Scientist: What surface does this minibinder cover on its target, the phosphocarrier protein HPr from Clostridia?

The target sequence: MVKEKITVVNKSGIHMRPATELSKLAAGLSSDIKILSGGNEINPKSILILMSAGITKGTEIEVICEGETEEQDLKVLLEAIAGGLGEA

The starting binder: SISEREKRRARRWLSLIKKQAKKVIADPKKSAETVKKAEYVRDAIEEEEHVIFSTKAVKNIARMILAAGGIGDDLAKLLREIINQ

The two are predicted to dock like this:
Amino acid sequence: MVKEKITVVNKSGIHMRPATELSKLAAGLSSDIKILSGGNEINPKSILILMSAGITKGTEIEVICEGETEEQDLKVLLEAIAGGLGEA
Amino acid sequence: SISEREKRRARRWLSLIKKQAKKVIADPKKSAETVKKAEYVRDAIEEEEHVIFSTKAVKNIARMILAAGGIGDDLAKLLREIINQ
């Protein structure tokens, strides 16, 4: 299991477009993936749950990966989140 | 804790959002891009509404759909009404 904290950079947070990008990315990875935000455990493979979490710009989240490729998968997710999930 | 009344209210709001998204999909005057967004909203709710229990969660969903933009005026109006409850 590996984990790391990261701050969301998207101006409108994890709205429909970045939620789609994160969900698609997570679904393509083999690790068990969780996001912690505001004391809640979030399944990033669900777009509806991502949007329900109310993740806004500047929110600190924790990405947790567990599996055979957990280190690679965490790196991929962190790079995508830091890059703005298709928004700049 | 979440009351049964709040859970029913949250479910009703998701049902209204889904119903309005279906109207956008069926409207021949809507652009292909707007229809795609409405299909996305409909499908997300149909597949996963059962995991949403609070009016706060639905308000967050509504804010995030609005942030996408270009979803049709009637759906946007409904989302703003829900957010302001």
């Amino acid at each position: 299991m590996v984990k790391e904290k990261i701050t969301v950079v998207n101006k409108s947070g994890i709205h429909m477009r970045p939620a789609t990008e994160l969900s698609k990315l997570a679904a393509g990875l083999s690790s068990d993936i969780k996001i912690l935000s505001g004391g809640n455990e979030i399944n990033p493979k669900s777009i509806l749950i991502l949007m329900s979490a109310g993740i806004t710009k500047g929110t600190e989240i924790e990405v947790i990966c567990e599996g055979e490729t957990e280190e690679q998968d965490l790196k991929v997710l962190l790079e995508a989140i830091a890059g703005g999930l298709g928004e700049a | 804790s979440i009351s049964e009344r709040e859970k029913r209210r949250a479910r009703r709001w998701l049902s209204l959002i889904k119903k309005q998204a279906k109207k956008v999909i069926a409207d021949p005057k809507k652009s292909a891009e707007t229809v795609k967004k409405a299909e996305y909203v409909r499908d997300a709710i149909e597949e996963e509404e059962h995991v949403i229990f609070s009016t706060k969660a639905v308000k967050n969903i509504a804010r995030m759909i609005l942030a996408a933009g270009g979803i049709g005026d009637d759906l946007a109006k409904l989302l703003r009404e829900i957010i302001n409850q």

Colleague: It covers a largely hydrophobic patch, formed by the target's helical residues Met16, Ile47, Leu48, Ile49 and Met51, along with the polar His15, Thr20, Ser46 and Ser52. The binder meets it with its second and third helices and the loop between them. The structures are computed, and every effect on binding comes from a calculated interface score rather than an experiment.

Scientist: What happens on swapping the binder's methionine 64 to asparagine?

Colleague: That variant scores far below the start, our baseline. In the third helix, Met64 rests against the target's His15, Met51 and Gly54. Asparagine gives up Gly54 and hydrogen-bonds to the target backbone at Ile14 and Met16. Those bonds may not repay the cost of taking a polar amide out of water.

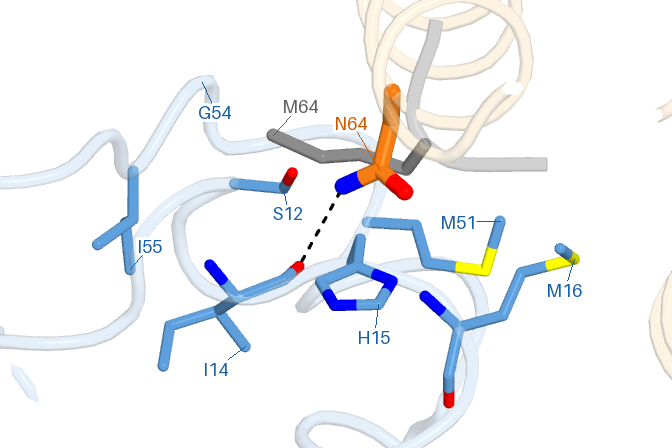
Methionine 64 to asparagine, with the old side chain gray, the new one orange, and target residues including His15, Met16 and Met51 blue. The close-ups each come from a single predicted structure, whose polar contacts are dashed; the text counts only contacts that most of the models share.

Scientist: And methionine 64 to lysine?

Colleague: It is a poorer predicted binder. Lysine lies along the target's Ile14, His15 and Met51 and hydrogen-bonds to its backbone at Ser12 and Ile55, while binder Asn60 loses touch with target Gly54. Burying a charge here probably costs more than the new bonds return.

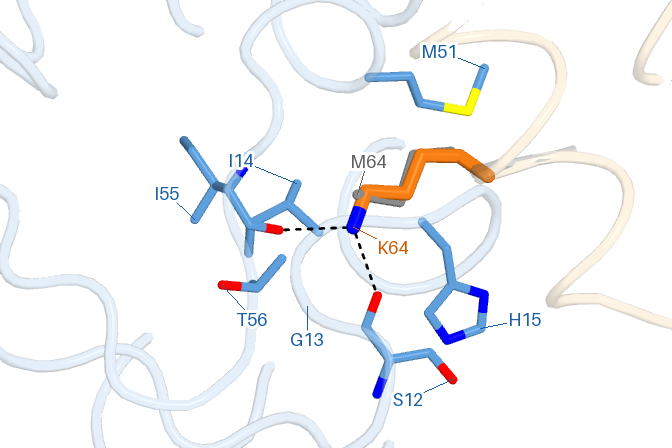
Methionine 64 to lysine, among target residues including Ser12, His15, Met51 and Ile55.

Scientist: What about alanine 67 to leucine, further along that helix?

Colleague: It underperforms in silico. Ala67 sits against target His15, whereas leucine meets target Ser12 instead, suggesting that the larger group cannot settle where the methyl does.

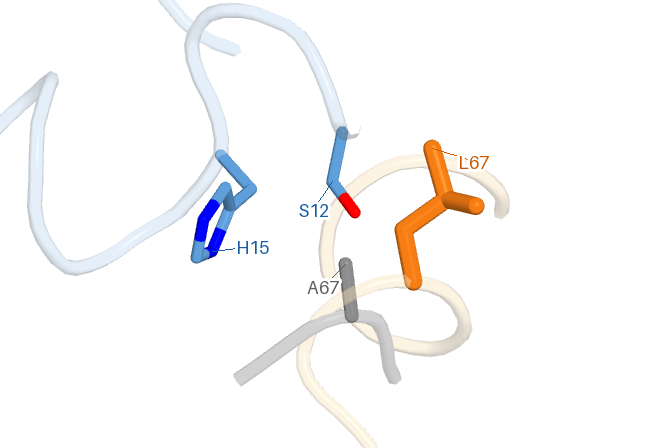
Alanine 67 to leucine, beside target Ser12 and His15.

Scientist: How does glutamate 48 to tyrosine fare, in the second helix?

Colleague: It is inferior by the score. Both side chains touch the target's Ser46 and Leu48, but only glutamate hydrogen-bonds to that serine. Aromatic packing apparently cannot replace the carboxylate's bond.

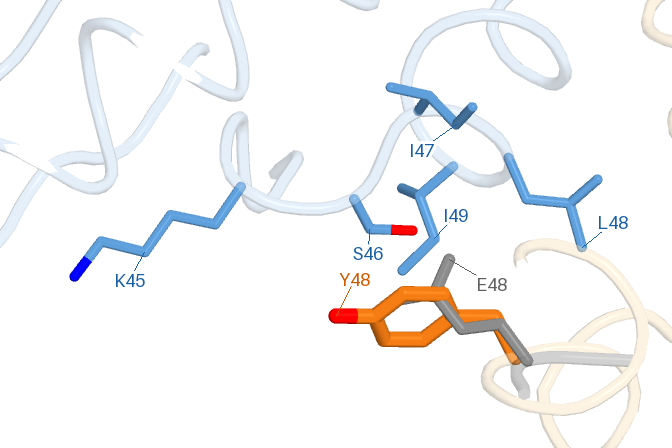
Glutamate 48 to tyrosine, near target Ser46 and Leu48.

Scientist: Back in the third helix, what of isoleucine 61 to tyrosine?

Colleague: That is a far poorer predicted binder. Ile61 nestles among the target's Leu48, Met51 and Ser52. The tyrosine variant cannot be placed reliably, so crowding by the ring is only a plausible guess.

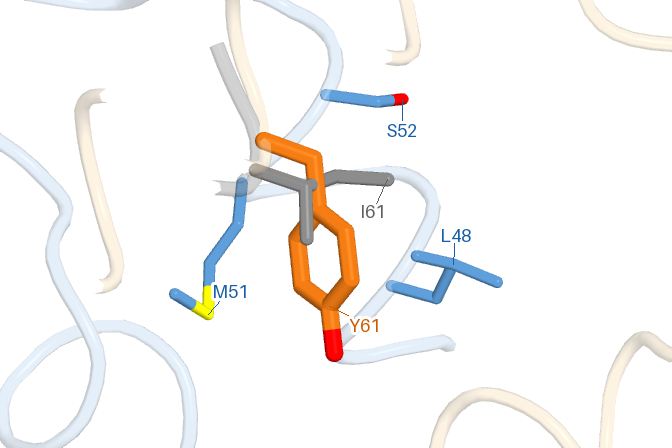
Isoleucine 61 to tyrosine, with target Leu48, Met51 and Ser52.

Scientist: And arginine 8 to lysine?

Colleague: It scores about level with the baseline and is not kept. Neither side chain, in the binder's first helix, makes lasting contact with HPr.

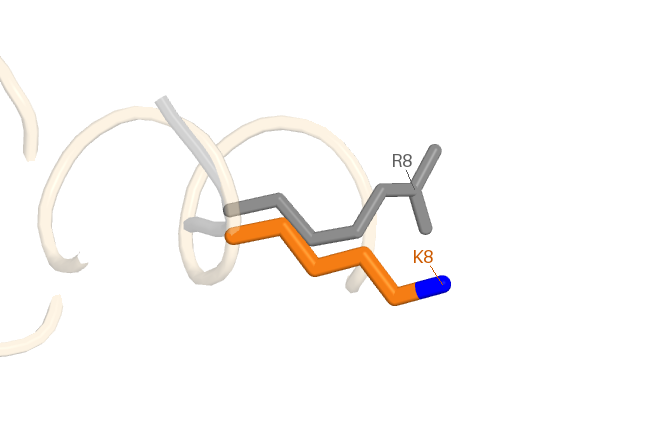
Arginine 8 to lysine, with no target residue near enough to draw.

Scientist: What does asparagine 60 to leucine do?

Colleague: The variant underperforms badly in silico. Asn60, in the third helix, touches target Ser52 and Gly54 and hydrogen-bonds to the serine's backbone. A leucine side chain cannot make that bond, which may explain the drop, though how this variant sits is uncertain.

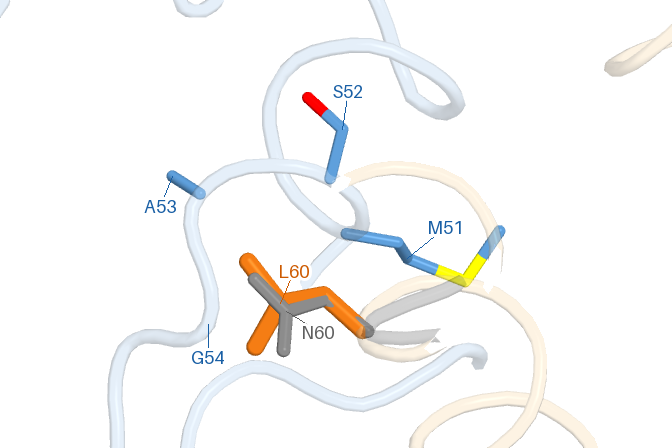
Asparagine 60 to leucine, overlaid on the baseline's pose, near target Ser52 and Gly54.

Scientist: How about alanine 67 to glycine?

Colleague: It scores below the baseline. Without the methyl, the residue only grazes target His15, and glycine also tends to loosen helices. Taken with the leucine result, this suggests alanine is a good size here.

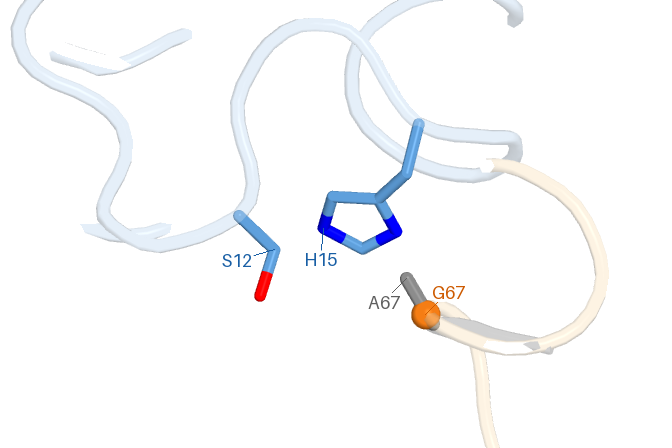
Alanine 67 to glycine, beside target Ser12 and His15.

Scientist: And isoleucine 61 to tryptophan?

Colleague: It is far inferior by the score. As with tyrosine, no dependable placement emerges. The space that isoleucine fills between the target's Leu48, Met51 and Ser52 seems unsuited to large aromatic rings.

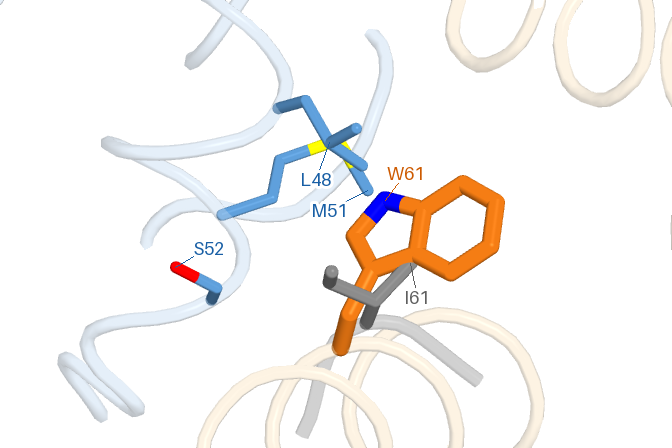
Isoleucine 61 to tryptophan, with target Leu48, Met51 and Ser52.

Scientist: What about threonine 55 to valine, early in the third helix?

Colleague: This variant outperforms the start in silico and becomes the baseline. Neither residue steadily touches HPr, but the adjoining loop changes its contacts: binder Ile52 leaves target Leu48, and binder Phe53 settles onto the target's Leu48, Ile49 and Ser52. Replacing a hydroxyl with a methyl may therefore act indirectly, helping the phenyl ring cover hydrophobic surface.

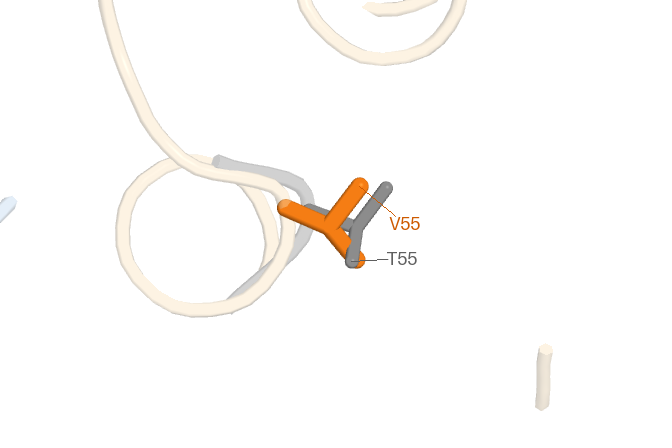
Threonine 55 to valine, with no target residue close enough to show.

Scientist: With Val55 in place, how does alanine 57 to leucine do?

Colleague: It scores far below the baseline. Ala57, in the third helix, just brushes target Ser52, and leucine presses against it. Elsewhere, binder Tyr40 and Val41 gain contact with target Met16, and binder Met64 with target Gly13, but the binder's Asn60 and Ala67 lose target Gly54 and His15 respectively. The added bulk perhaps tilts the binder out of a more favorable seating.

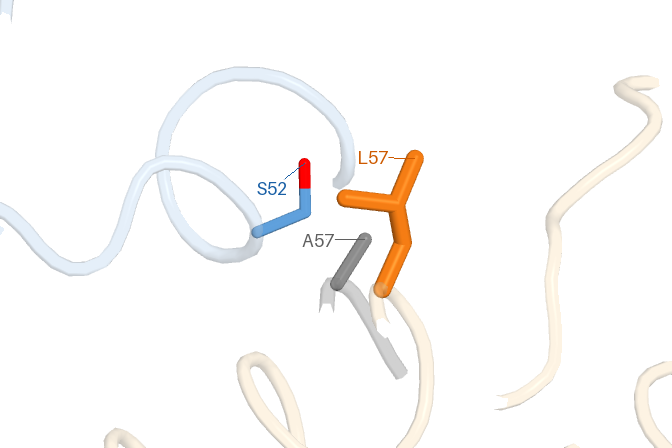
Alanine 57 to leucine, next to target Ser52.

Scientist: And methionine 64 to alanine?

Colleague: It is a better predicted binder, so Ala64 joins Val55 in the baseline. Alanine lets go of target Gly54 but still touches His15 and Met51, and its backbone now hydrogen-bonds to that of target Met16. Binder Val41 also reaches Met16. A small nonpolar side chain plausibly lets the backbones approach without burying a polar group, as asparagine or lysine would.

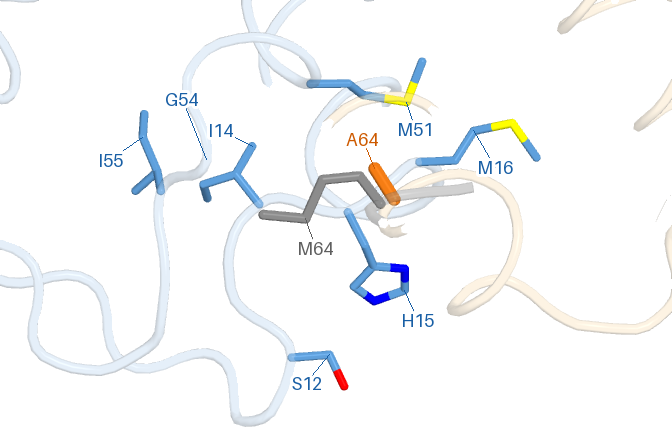
Methionine 64 to alanine, among target residues including His15, Met16 and Met51.

Scientist: What comes of isoleucine 61 to leucine?

Colleague: By the score it is far inferior. Leucine keeps the target's Leu48 and Met51 but loses Ser52. Binder Tyr40 parts from target Thr20, and target Met16 loses both its contact with binder Val41 and its backbone bond to binder Ala64. Since these side chains are isomers, shape seems to matter here as well as size.

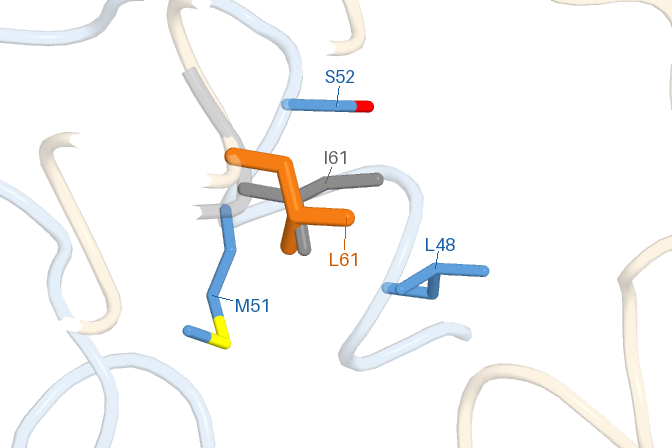
Isoleucine 61 to leucine, with target Leu48, Met51 and Ser52.

Scientist: How about glutamate 48 to aspartate?

Colleague: The score is essentially unchanged, and glutamate stays. The shorter carboxylate still hydrogen-bonds to target Ser46 and touches target Leu48, supporting the idea that tyrosine suffers from lacking that bond.

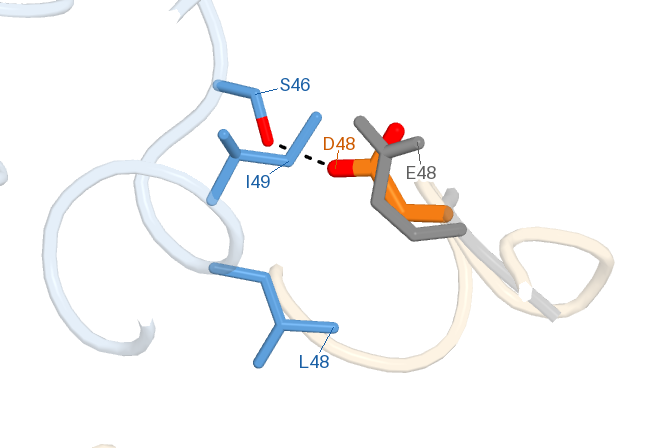
Glutamate 48 to aspartate, near target Ser46, Leu48 and Ile49.

Scientist: And tyrosine 40 to isoleucine, in the second helix?

Colleague: It scores above the baseline and is carried forward. Tyrosine leans on target Thr20, whereas isoleucine meets target Met16. An aliphatic side chain probably helps enclose that hydrophobic methionine, alongside binder Val41.

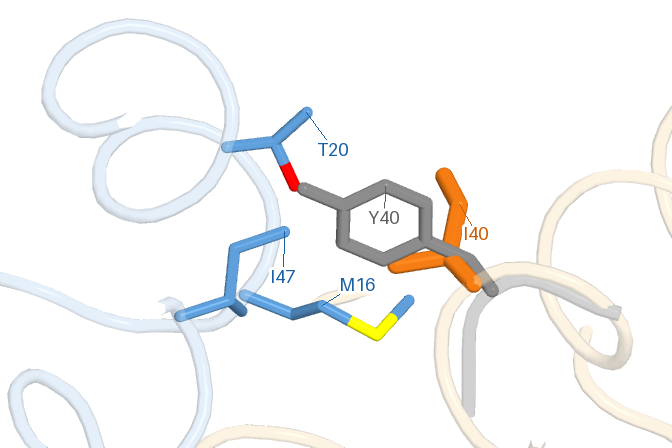
Tyrosine 40 to isoleucine, with target Met16, Thr20 and Ile47.

Scientist: What does histidine 50 to glycine do?

Colleague: It performs about equally in silico, so histidine remains. This position, in the loop between the second and third helices, has no persistent contact with HPr either way.

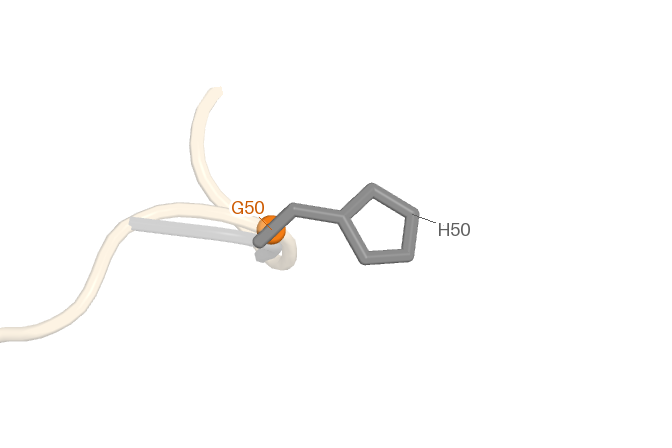
Histidine 50 to glycine, with no target residue within drawing range.

Scientist: And lysine 30 to alanine?

Colleague: Predicted binding is much the same, and the swap is not retained. In this loop before the second helix, neither residue steadily engages the target.

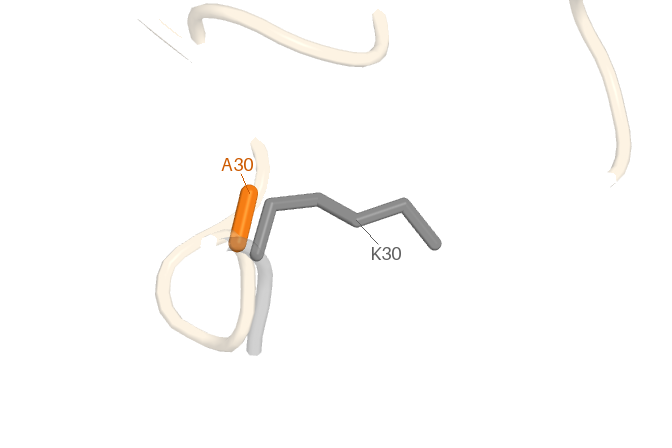
Lysine 30 to alanine, with no target residue near enough to appear.

Scientist: Which design is best overall?

Colleague: The one combining threonine 55 to valine, methionine 64 to alanine and tyrosine 40 to isoleucine. It is far superior to the start by the score, and its interface is predicted with confidence.

Its sequence: SISEREKRRARRWLSLIKKQAKKVIADPKKSAETVKKAEIVRDAIEEEEHVIFSVKAVKNIARAILAAGGIGDDLAKLLREIINQ

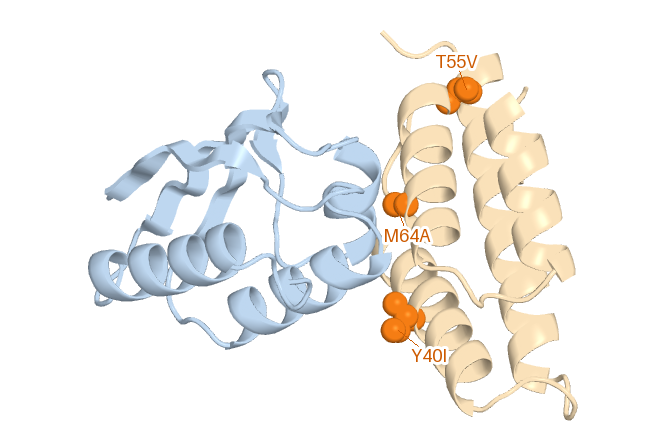
The whole final complex, with the target pale blue, the binder pale orange, and side chains that differ from the start as orange spheres.

Scientist: So what does this target want from a binder?

Colleague: The predictions favor close hydrophobic packing around the target's Met16, Leu48 and Met51. The binder's Lys37, Ile40, Val41, Ile65 and Ala68 surround Met16, its Ala44, Ile45, Phe53 and Ile61 cover Leu48, and its Ile61, Ala64 and Ile65 meet Met51.

Among the binder residues compared, they favor isoleucine at 40 and 61, alanine at 64 and 67 against target His15, and valine at 55, apparently for its effect on the loop. They also favor polar anchors: Asn60 for the backbone of target Ser52, and either carboxylate at 48 for target Ser46. They disfavor replacing those anchors with leucine at 60 or tyrosine at 48, as well as large aromatics or leucine at 61, leucine at 57, asparagine or lysine at 64, and leucine or glycine at 67.